# Mutating a minibinder against LL-diaminopimelate aminotransferase

The target is a bacterial LL-diaminopimelate aminotransferase.

Target sequence: MPQDYFDKVLKEYDERKTVLVEGLRSIDGVICSEPEGAFYVIAQLPVDDAEDFAKWLLTDFQDDGETVMIAPAAGFYSTPGMGQSQVRIAYVLKKESLERCVKLLKKALEQYKDRMCIIN

Starting binder: PDEVEEVLAGLSPEERRVARIFMRAILRRRGLEDGDDPPEDALVIVPVSYRERMREAAAVFRAEVERRLRAQ

Co-folded model of the target and the binder:
Amino acid sequence: MPQDYFDKVLKEYDERKTVLVEGLRSIDGVICSEPEGAFYVIAQLPVDDAEDFAKWLLTDFQDDGETVMIAPAAGFYSTPGMGQSQVRIAYVLKKESLERCVKLLKKALEQYKDRMCIIN
Amino acid sequence: PDEVEEVLAGLSPEERRVARIFMRAILRRRGLEDGDDPPEDALVIVPVSYRERMREAAAVFRAEVERRLRAQ
């Protein structure tokens, strides 16, 4: 396979990663780890429970007739509460779709924040 | 047991894929399904026309999670 083909493929995935990571980091209160080449990132969201947020996205949120499904990070450990506000986000979509997803998440987090009780 | 599969069968193929990704993530968070290596849980743009069916599926799924927690 030509070397320039490999370079193009790596550049495409690098662009997708950059769009997702920079987009997530631009959202207030979101903390996004550096990806380690595994096709996904872990992000901590400014929500009490990522599962509740992910459910709300599917049931209540919309922007122009669309919402987004995200996966809460698995609490695979025996320790309760680990990863409670974390989600796992794959960057296997093309760049334009990732940009739309980031826009949806930003709007959703702004609206969701208004609904949360802020006693802590 | 059959109620979860009955609800999934009533969804379109794309709706069913979304529901399964969400269901598996919840099961893993509750320790009810062994962590597998990631088939990538994709970020998925979802039309709101899925909403009512997703609400119904979530109710059935929540009942199944509760049942499994009691059985442990």

Every structure and binding outcome here comes from prediction, not measurement.

## Round 1: Pro39→Asp

Does Pro39→Asp, in a binder loop, damage binding? It doesn't; predicted binding improves, and the variant becomes the incumbent.

Neither residue touches the target steadily. Nearby, binder Asp41 gains a backbone hydrogen bond to target Ala90 and Val46 reaches target Leu58, while contacts with target Ala54, Met69 and Ala74 drop away. The benefit may be indirect, through a resettling of the loop.

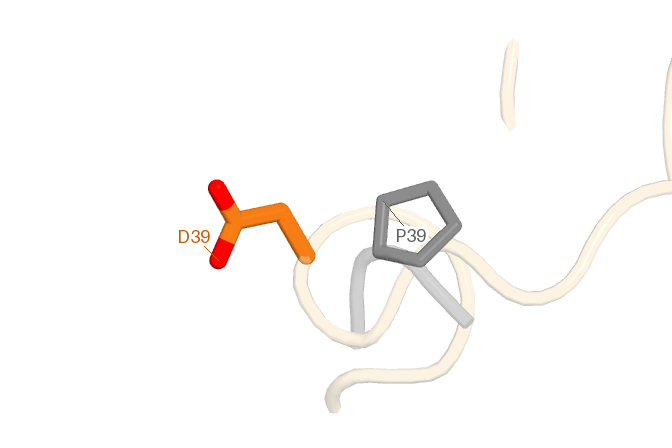
Pro39→Asp, old side chain gray and new orange, with no target residue (blue in close-ups) near enough to draw. Throughout, dashed lines are the polar contacts of just the one model drawn; the description keeps to bonds found in a majority of the models.

## Round 2: Asp41→Glu and Leu43→Ile

With the loop mutations Asp41→Glu and Leu43→Ile, would the binder hold the target more firmly? No, the prediction is about as firmly as before, so the incumbent stays.

Glu41 keeps the salt bridge to target Arg88 and the backbone bond to Ala90. Ile43 fills the same hydrophobic pocket as leucine, lined by target Val68, Ile70, Ile89, Cys101 and Leu105. Preserving charge and hydrophobicity seems to preserve the fit.

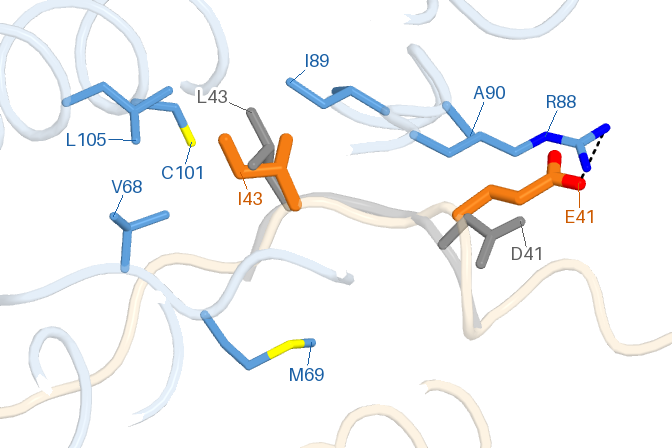
Asp41→Glu and Leu43→Ile beside target Val68, Arg88, Ile89 and Cys101.

## Round 3: Asp41→Gly and Arg51→Ala

Are Asp41→Gly and Arg51→Ala together positive, negative or null for affinity? Strongly negative, most likely: no reliable complex is predicted.

In the incumbent, Arg51 extends from the binder's third helix to hydrogen-bond with the backbone of target Leu58 through Phe61, where a helix ends. Alanine cannot do this, and glycine gives up the bridge to target Arg88. Either loss could contribute.

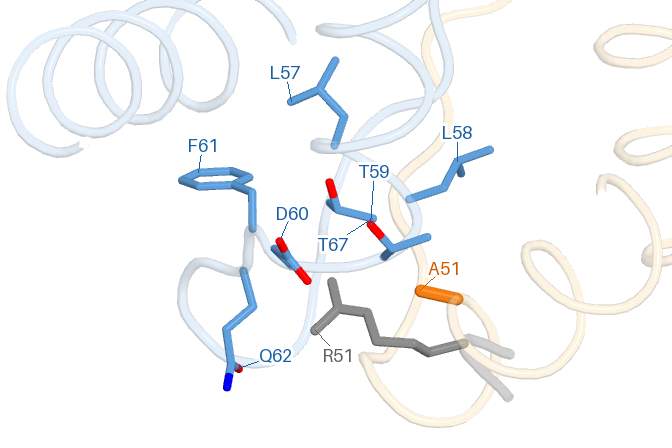
Arg51→Ala laid onto the incumbent's pose, near target Leu58 through Phe61.

## Round 4: Ala42→Gly

Does the Ala42→Gly variant bind less or more avidly than the incumbent? Far less avidly, by prediction, with no dependable placement on the target.

Binder Ala42 only grazes target Met69, Ala90 and Val92, so contacts hardly explain this. Glycine may loosen the loop that positions neighboring Leu43.

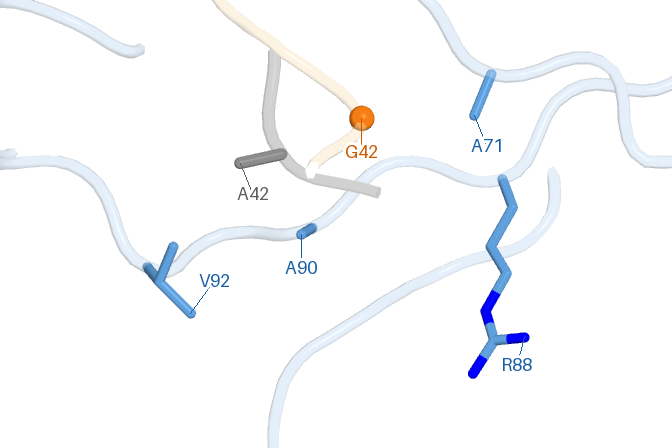
Ala42→Gly near target Ala71, Arg88, Ala90 and Val92.

## Round 5: Ala25→Val and Arg51→Asp

Do Ala25→Val and Arg51→Asp damage binding? They do; predicted binding suffers badly, and the binding mode becomes uncertain.

Ala25, in the binder's second helix, rests against target Pro72, where valine might be cramped. Aspartate cannot donate arginine's hydrogen bonds and would bring negative charge toward target Asp60. The two effects cannot be separated.

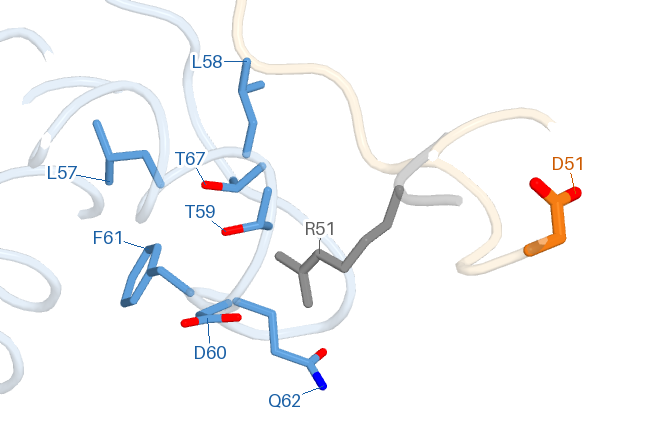
Arg51→Asp laid onto the incumbent's pose, near target Thr59, Asp60 and Phe61.

## Round 6: Arg29→Tyr, Leu43→Tyr and Val46→Thr

Would Arg29→Tyr, Leu43→Tyr and Val46→Thr give a firmer hold? No, a much weaker one is expected, and no convincing complex emerges.

Arg29, in the binder's second helix, forms salt bridges with target Asp49 and Glu51 that tyrosine cannot replace. Tyr43 would push a hydroxyl into the hydrophobic pocket. Val46, on the binder's strand, lies against target Leu58 and Thr67, and threonine makes that surface more polar. Any of these could be costly.

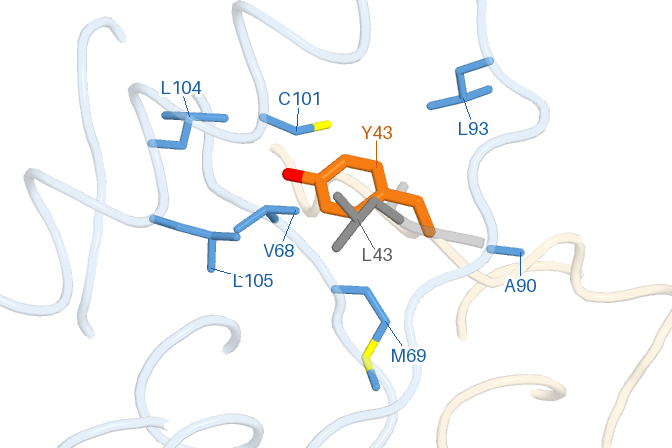
Leu43→Tyr laid onto the incumbent's pose, near target Val68, Cys101 and Leu105.

## Round 7: Arg51→Phe

How does Arg51→Phe rate for affinity: positive, negative or null? Most likely very negative, since the model finds no trustworthy arrangement.

This mutation isolates the position. Phenylalanine offers bulk but no side-chain hydrogen bonds to the backbone of target Leu58 through Phe61. Together with the alanine and aspartate variants, it suggests that this helix end needs a long, positively charged donor.

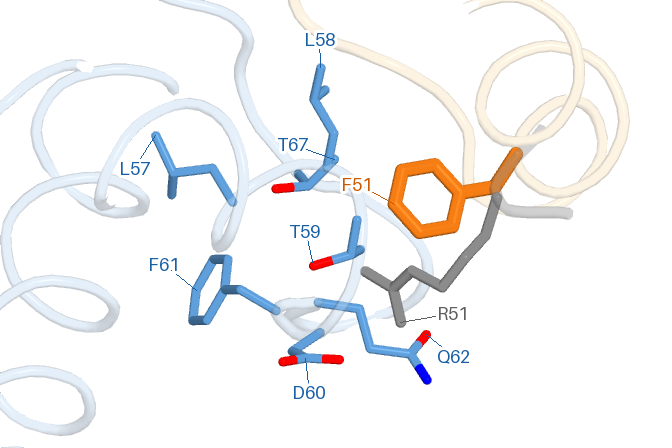
Arg51→Phe beside target Leu58, Thr59, Asp60 and Phe61.

## Round 8: Arg29→Leu, Glu40→Thr and Val44→Phe

Is binding less or more avid with Arg29→Leu, Glu40→Thr and Val44→Phe? Much less avid, the model predicts.

Leu29 touches target Glu51 and Ala74, but both salt bridges disappear. In the loop, Thr40 brushes target Ala71, where glutamate had no lasting contact. On the strand, Phe44 keeps the backbone bond to target Met69 and adds side-chain contact with it, while Val46 loses target Leu58. The missing salt bridges are the likeliest cause, though unproven.

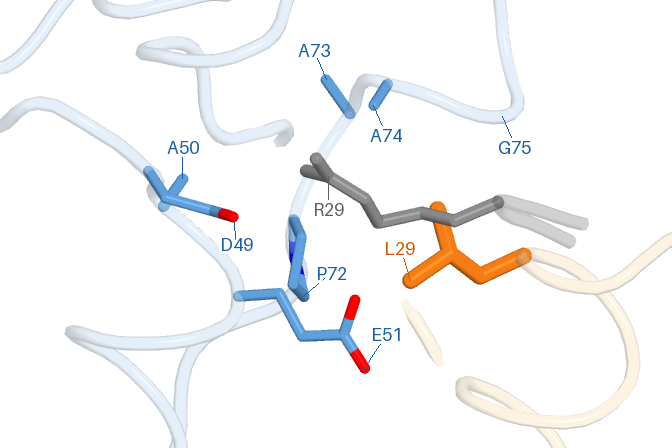
Arg29→Leu near target Asp49, Glu51, Pro72 and Ala74.

## Round 9: Pro38→Phe

Does Pro38→Phe harm binding? It does, severely, in a prediction that leaves the binder's placement unresolved.

Binder Pro38 makes only glancing contact with target Ala90, too little to account for the loss. Its rigid ring may shape the loop, or phenylalanine may be too large here.

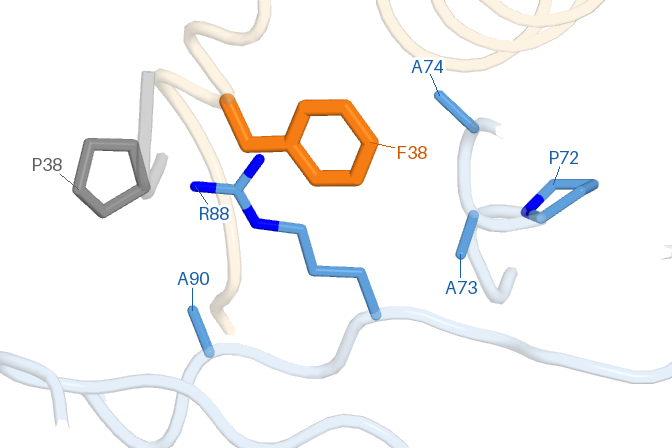
Pro38→Phe laid onto the incumbent's pose, near target Pro72, Arg88 and Ala90.

## Round 10: Arg29→Gln

Would the binder grip more firmly with Arg29→Gln? No, far less firmly according to the model, which yields no credible complex.

Glutamine can donate hydrogen bonds, but it is shorter than arginine and uncharged. As the only mutation, it suggests that polarity alone cannot replace the salt bridges to target Asp49 and Glu51. The tyrosine and leucine variants fit that reading.

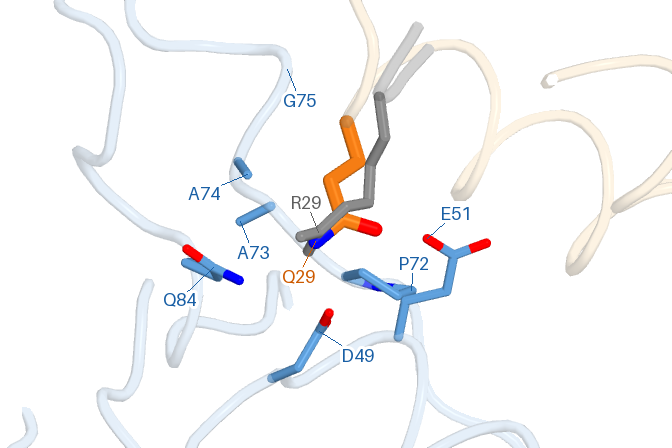
Arg29→Gln near target Asp49, Glu51 and Gln84.

## Round 11: Ile26→Phe, Arg29→Glu and Arg30→Asn

Are Ile26→Phe, Arg29→Glu and Arg30→Asn positive, negative or null for affinity? Heavily negative, in all likelihood, with no well-defined complex predicted.

All three sit in the binder's second helix, facing target Glu51. Phenylalanine adds bulk where Ile26 makes light contact, asparagine removes Arg30's salt bridge, and Glu29 would set an acid against target Asp49 and Glu51. Attraction plausibly turns into repulsion.

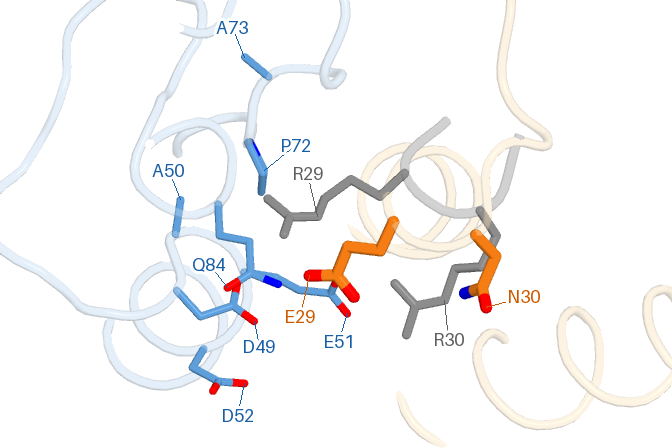
Arg29→Glu and Arg30→Asn laid onto the incumbent's pose, near target Asp49 and Glu51.

## Round 12: Phe22→Tyr, Ala42→Leu and Val46→Ile

Do Phe22→Tyr, Ala42→Leu and Val46→Ile make the binder less or more avid? Less avid, as modelled, though the drop is milder than in the preceding round.

In the second helix, Tyr22 retains target Leu58 and Met69 and adds Lys55. Leu42 leans on target Val92. Ile46 keeps its backbone bond to target Thr67 but loses Leu58, and Arg29 slips off target Pro72. Three larger side chains may disturb a close fit, but the contacts single none out.

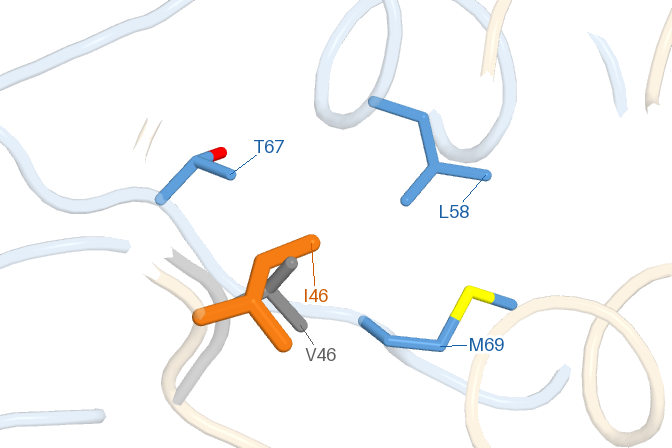
Val46→Ile beside target Leu58, Thr67 and Met69.

## Round 13: Leu43→Phe and Ala58→Ile

Do Leu43→Phe and Ala58→Ile damage binding? They don't; predicted binding improves greatly, and both join the incumbent.

Phe43 keeps leucine's pocket contacts and also reaches target Leu20, without the hydroxyl of the earlier tyrosine. In the binder's third helix, Ile58 meets target Lys55 and Leu58, where alanine had no steady partner. Binder Arg28 also gains target Gly75 and Phe76, although Arg29 loses Pro72 and Arg51 loses its bond to target Leu58. Both mutations plausibly bury more nonpolar surface, so neither takes sole credit.

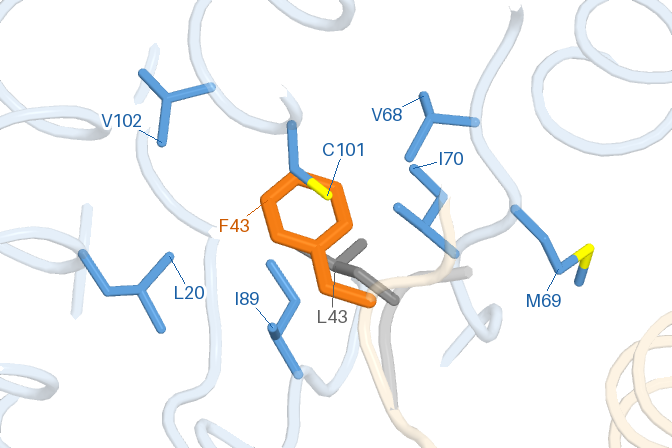
Leu43→Phe among target Leu20, Val68, Ile70, Ile89 and Cys101.

## Round 14: Phe22→Met, Val44→Ala and Val46→Ala

Would Phe22→Met, Val44→Ala and Val46→Ala tighten the hold? No, it is predicted to be far looser.

Met22 touches the same target residues as phenylalanine: Glu51, Ala54, Lys55 and Met69. Both alanines keep their backbone bonds, but Ala46 loses side-chain contact with target Leu58, Thr67, Val68 and Met69. Binder Ile58 also parts from target Leu58. Strand pairing appears insufficient without hydrophobic bulk around it.

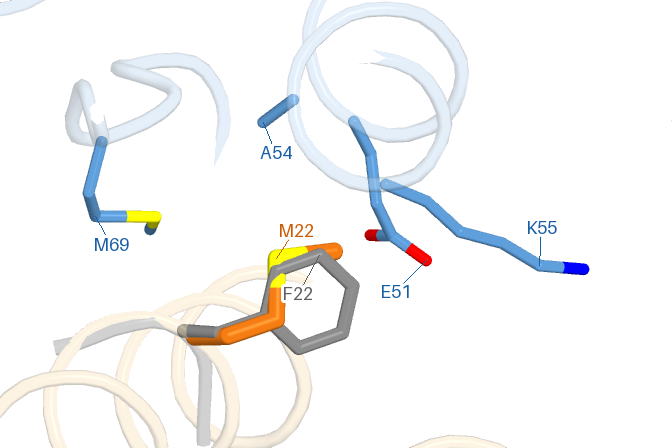
Phe22→Met beside target Glu51, Ala54, Lys55 and Met69.

## Round 15: Val18→Ala, Asp41→Pro and Val44→Phe

What rating do Val18→Ala, Asp41→Pro and Val44→Phe earn for affinity: positive, negative or null? Positive, most likely; predicted binding improves and all three carry forward.

Ala18, in the second helix, keeps target Met69 but gives up Leu58, which Phe22 now touches in place of Met69. Phe44 adds side-chain contact with Met69. Pro41 only skims target Ala90, yet neighbors take over aspartate's roles: Ala42 bonds to the Ala90 backbone, and Asp39 bridges to target Arg88, which binder Asp36 releases.

The gain belongs to the combination. Phe44 also appeared in round 8, so it seems tolerable but no guarantee of improvement.

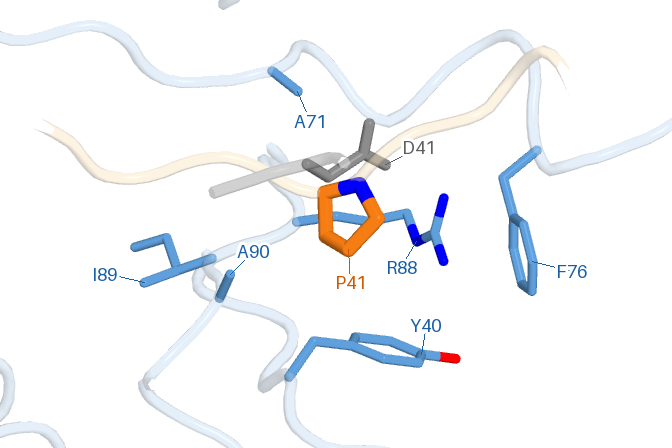
Asp41→Pro near target Ala71, Arg88 and Ala90.

## Round 16: Ala18→Arg, Pro41→Met and Arg55→Leu

With Ala18→Arg, Pro41→Met and Arg55→Leu, does the binder attach less or more avidly? Far less avidly in the prediction, which settles on no reliable structure.

Arg18 would place a large charged group beside target Met69, and Met41 removes proline's restraint on the loop. In the third helix, leucine cannot reproduce Arg55's salt bridge to target Asp60 or its hydrogen bond to the Thr59 backbone. Each is a possible cause.

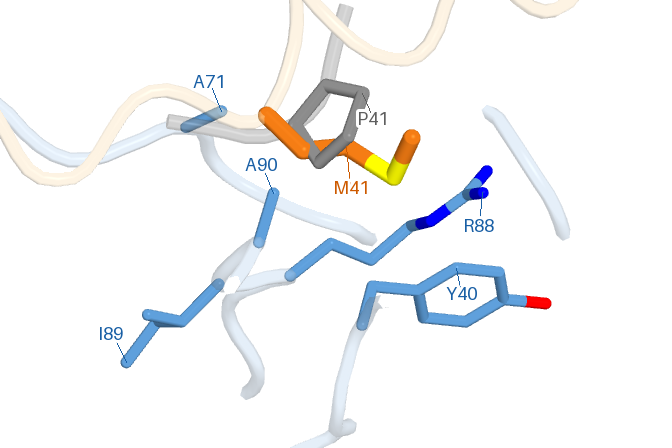
Pro41→Met near target Ala71, Arg88, Ile89 and Ala90.

## The resulting design

The best design comes from round 15 and carries Val18→Ala, Pro39→Asp, Asp41→Pro, Leu43→Phe, Val44→Phe and Ala58→Ile. It is predicted to bind far better than the start, with a confidently modelled interface.

Final binder: PDEVEEVLAGLSPEERRAARIFMRAILRRRGLEDGDDPDEPAFFIVPVSYRERMREAIAVFRAEVERRLRAQ

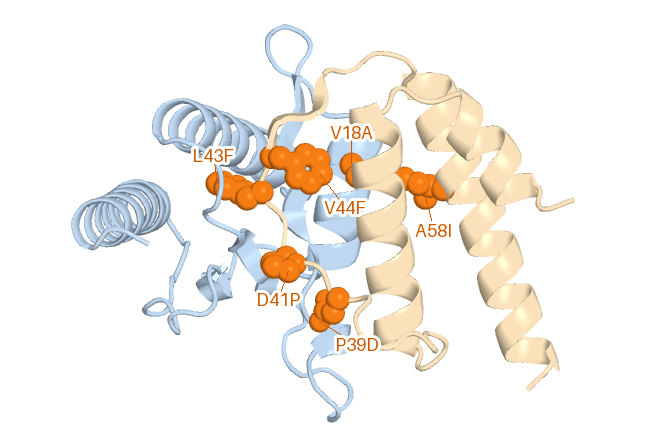
The whole final complex, target pale blue and binder pale orange, with mutated side chains as orange spheres.

## What this target wants

The predictions favor arginine at binder position 29, facing target Asp49 and Glu51, and at 51, bonding to the backbone of target Leu58 through Phe61. A lone substitution at either is very costly. Arg30 and Arg55 add salt bridges, though neither is tested alone. Target Arg88 has an acidic partner, whose position in the binder loop can shift.

They also favor a binder strand paired with the target backbone through positions 44, 46 and 48, surrounded by hydrophobic side chains. The best combination has Phe43 in the pocket around target Val68, Ile70 and Ile89, Phe44 and Val46 against target Met69, and Phe22 and Ile58 against target Lys55 and Leu58.

They disfavor losing the key arginines and, less certainly, trimming the strand's side chains or making them polar. Glycine at 42 and phenylalanine at 38 are also best avoided: these loop positions hardly touch the target, yet each mutation alone sharply lowers predicted binding.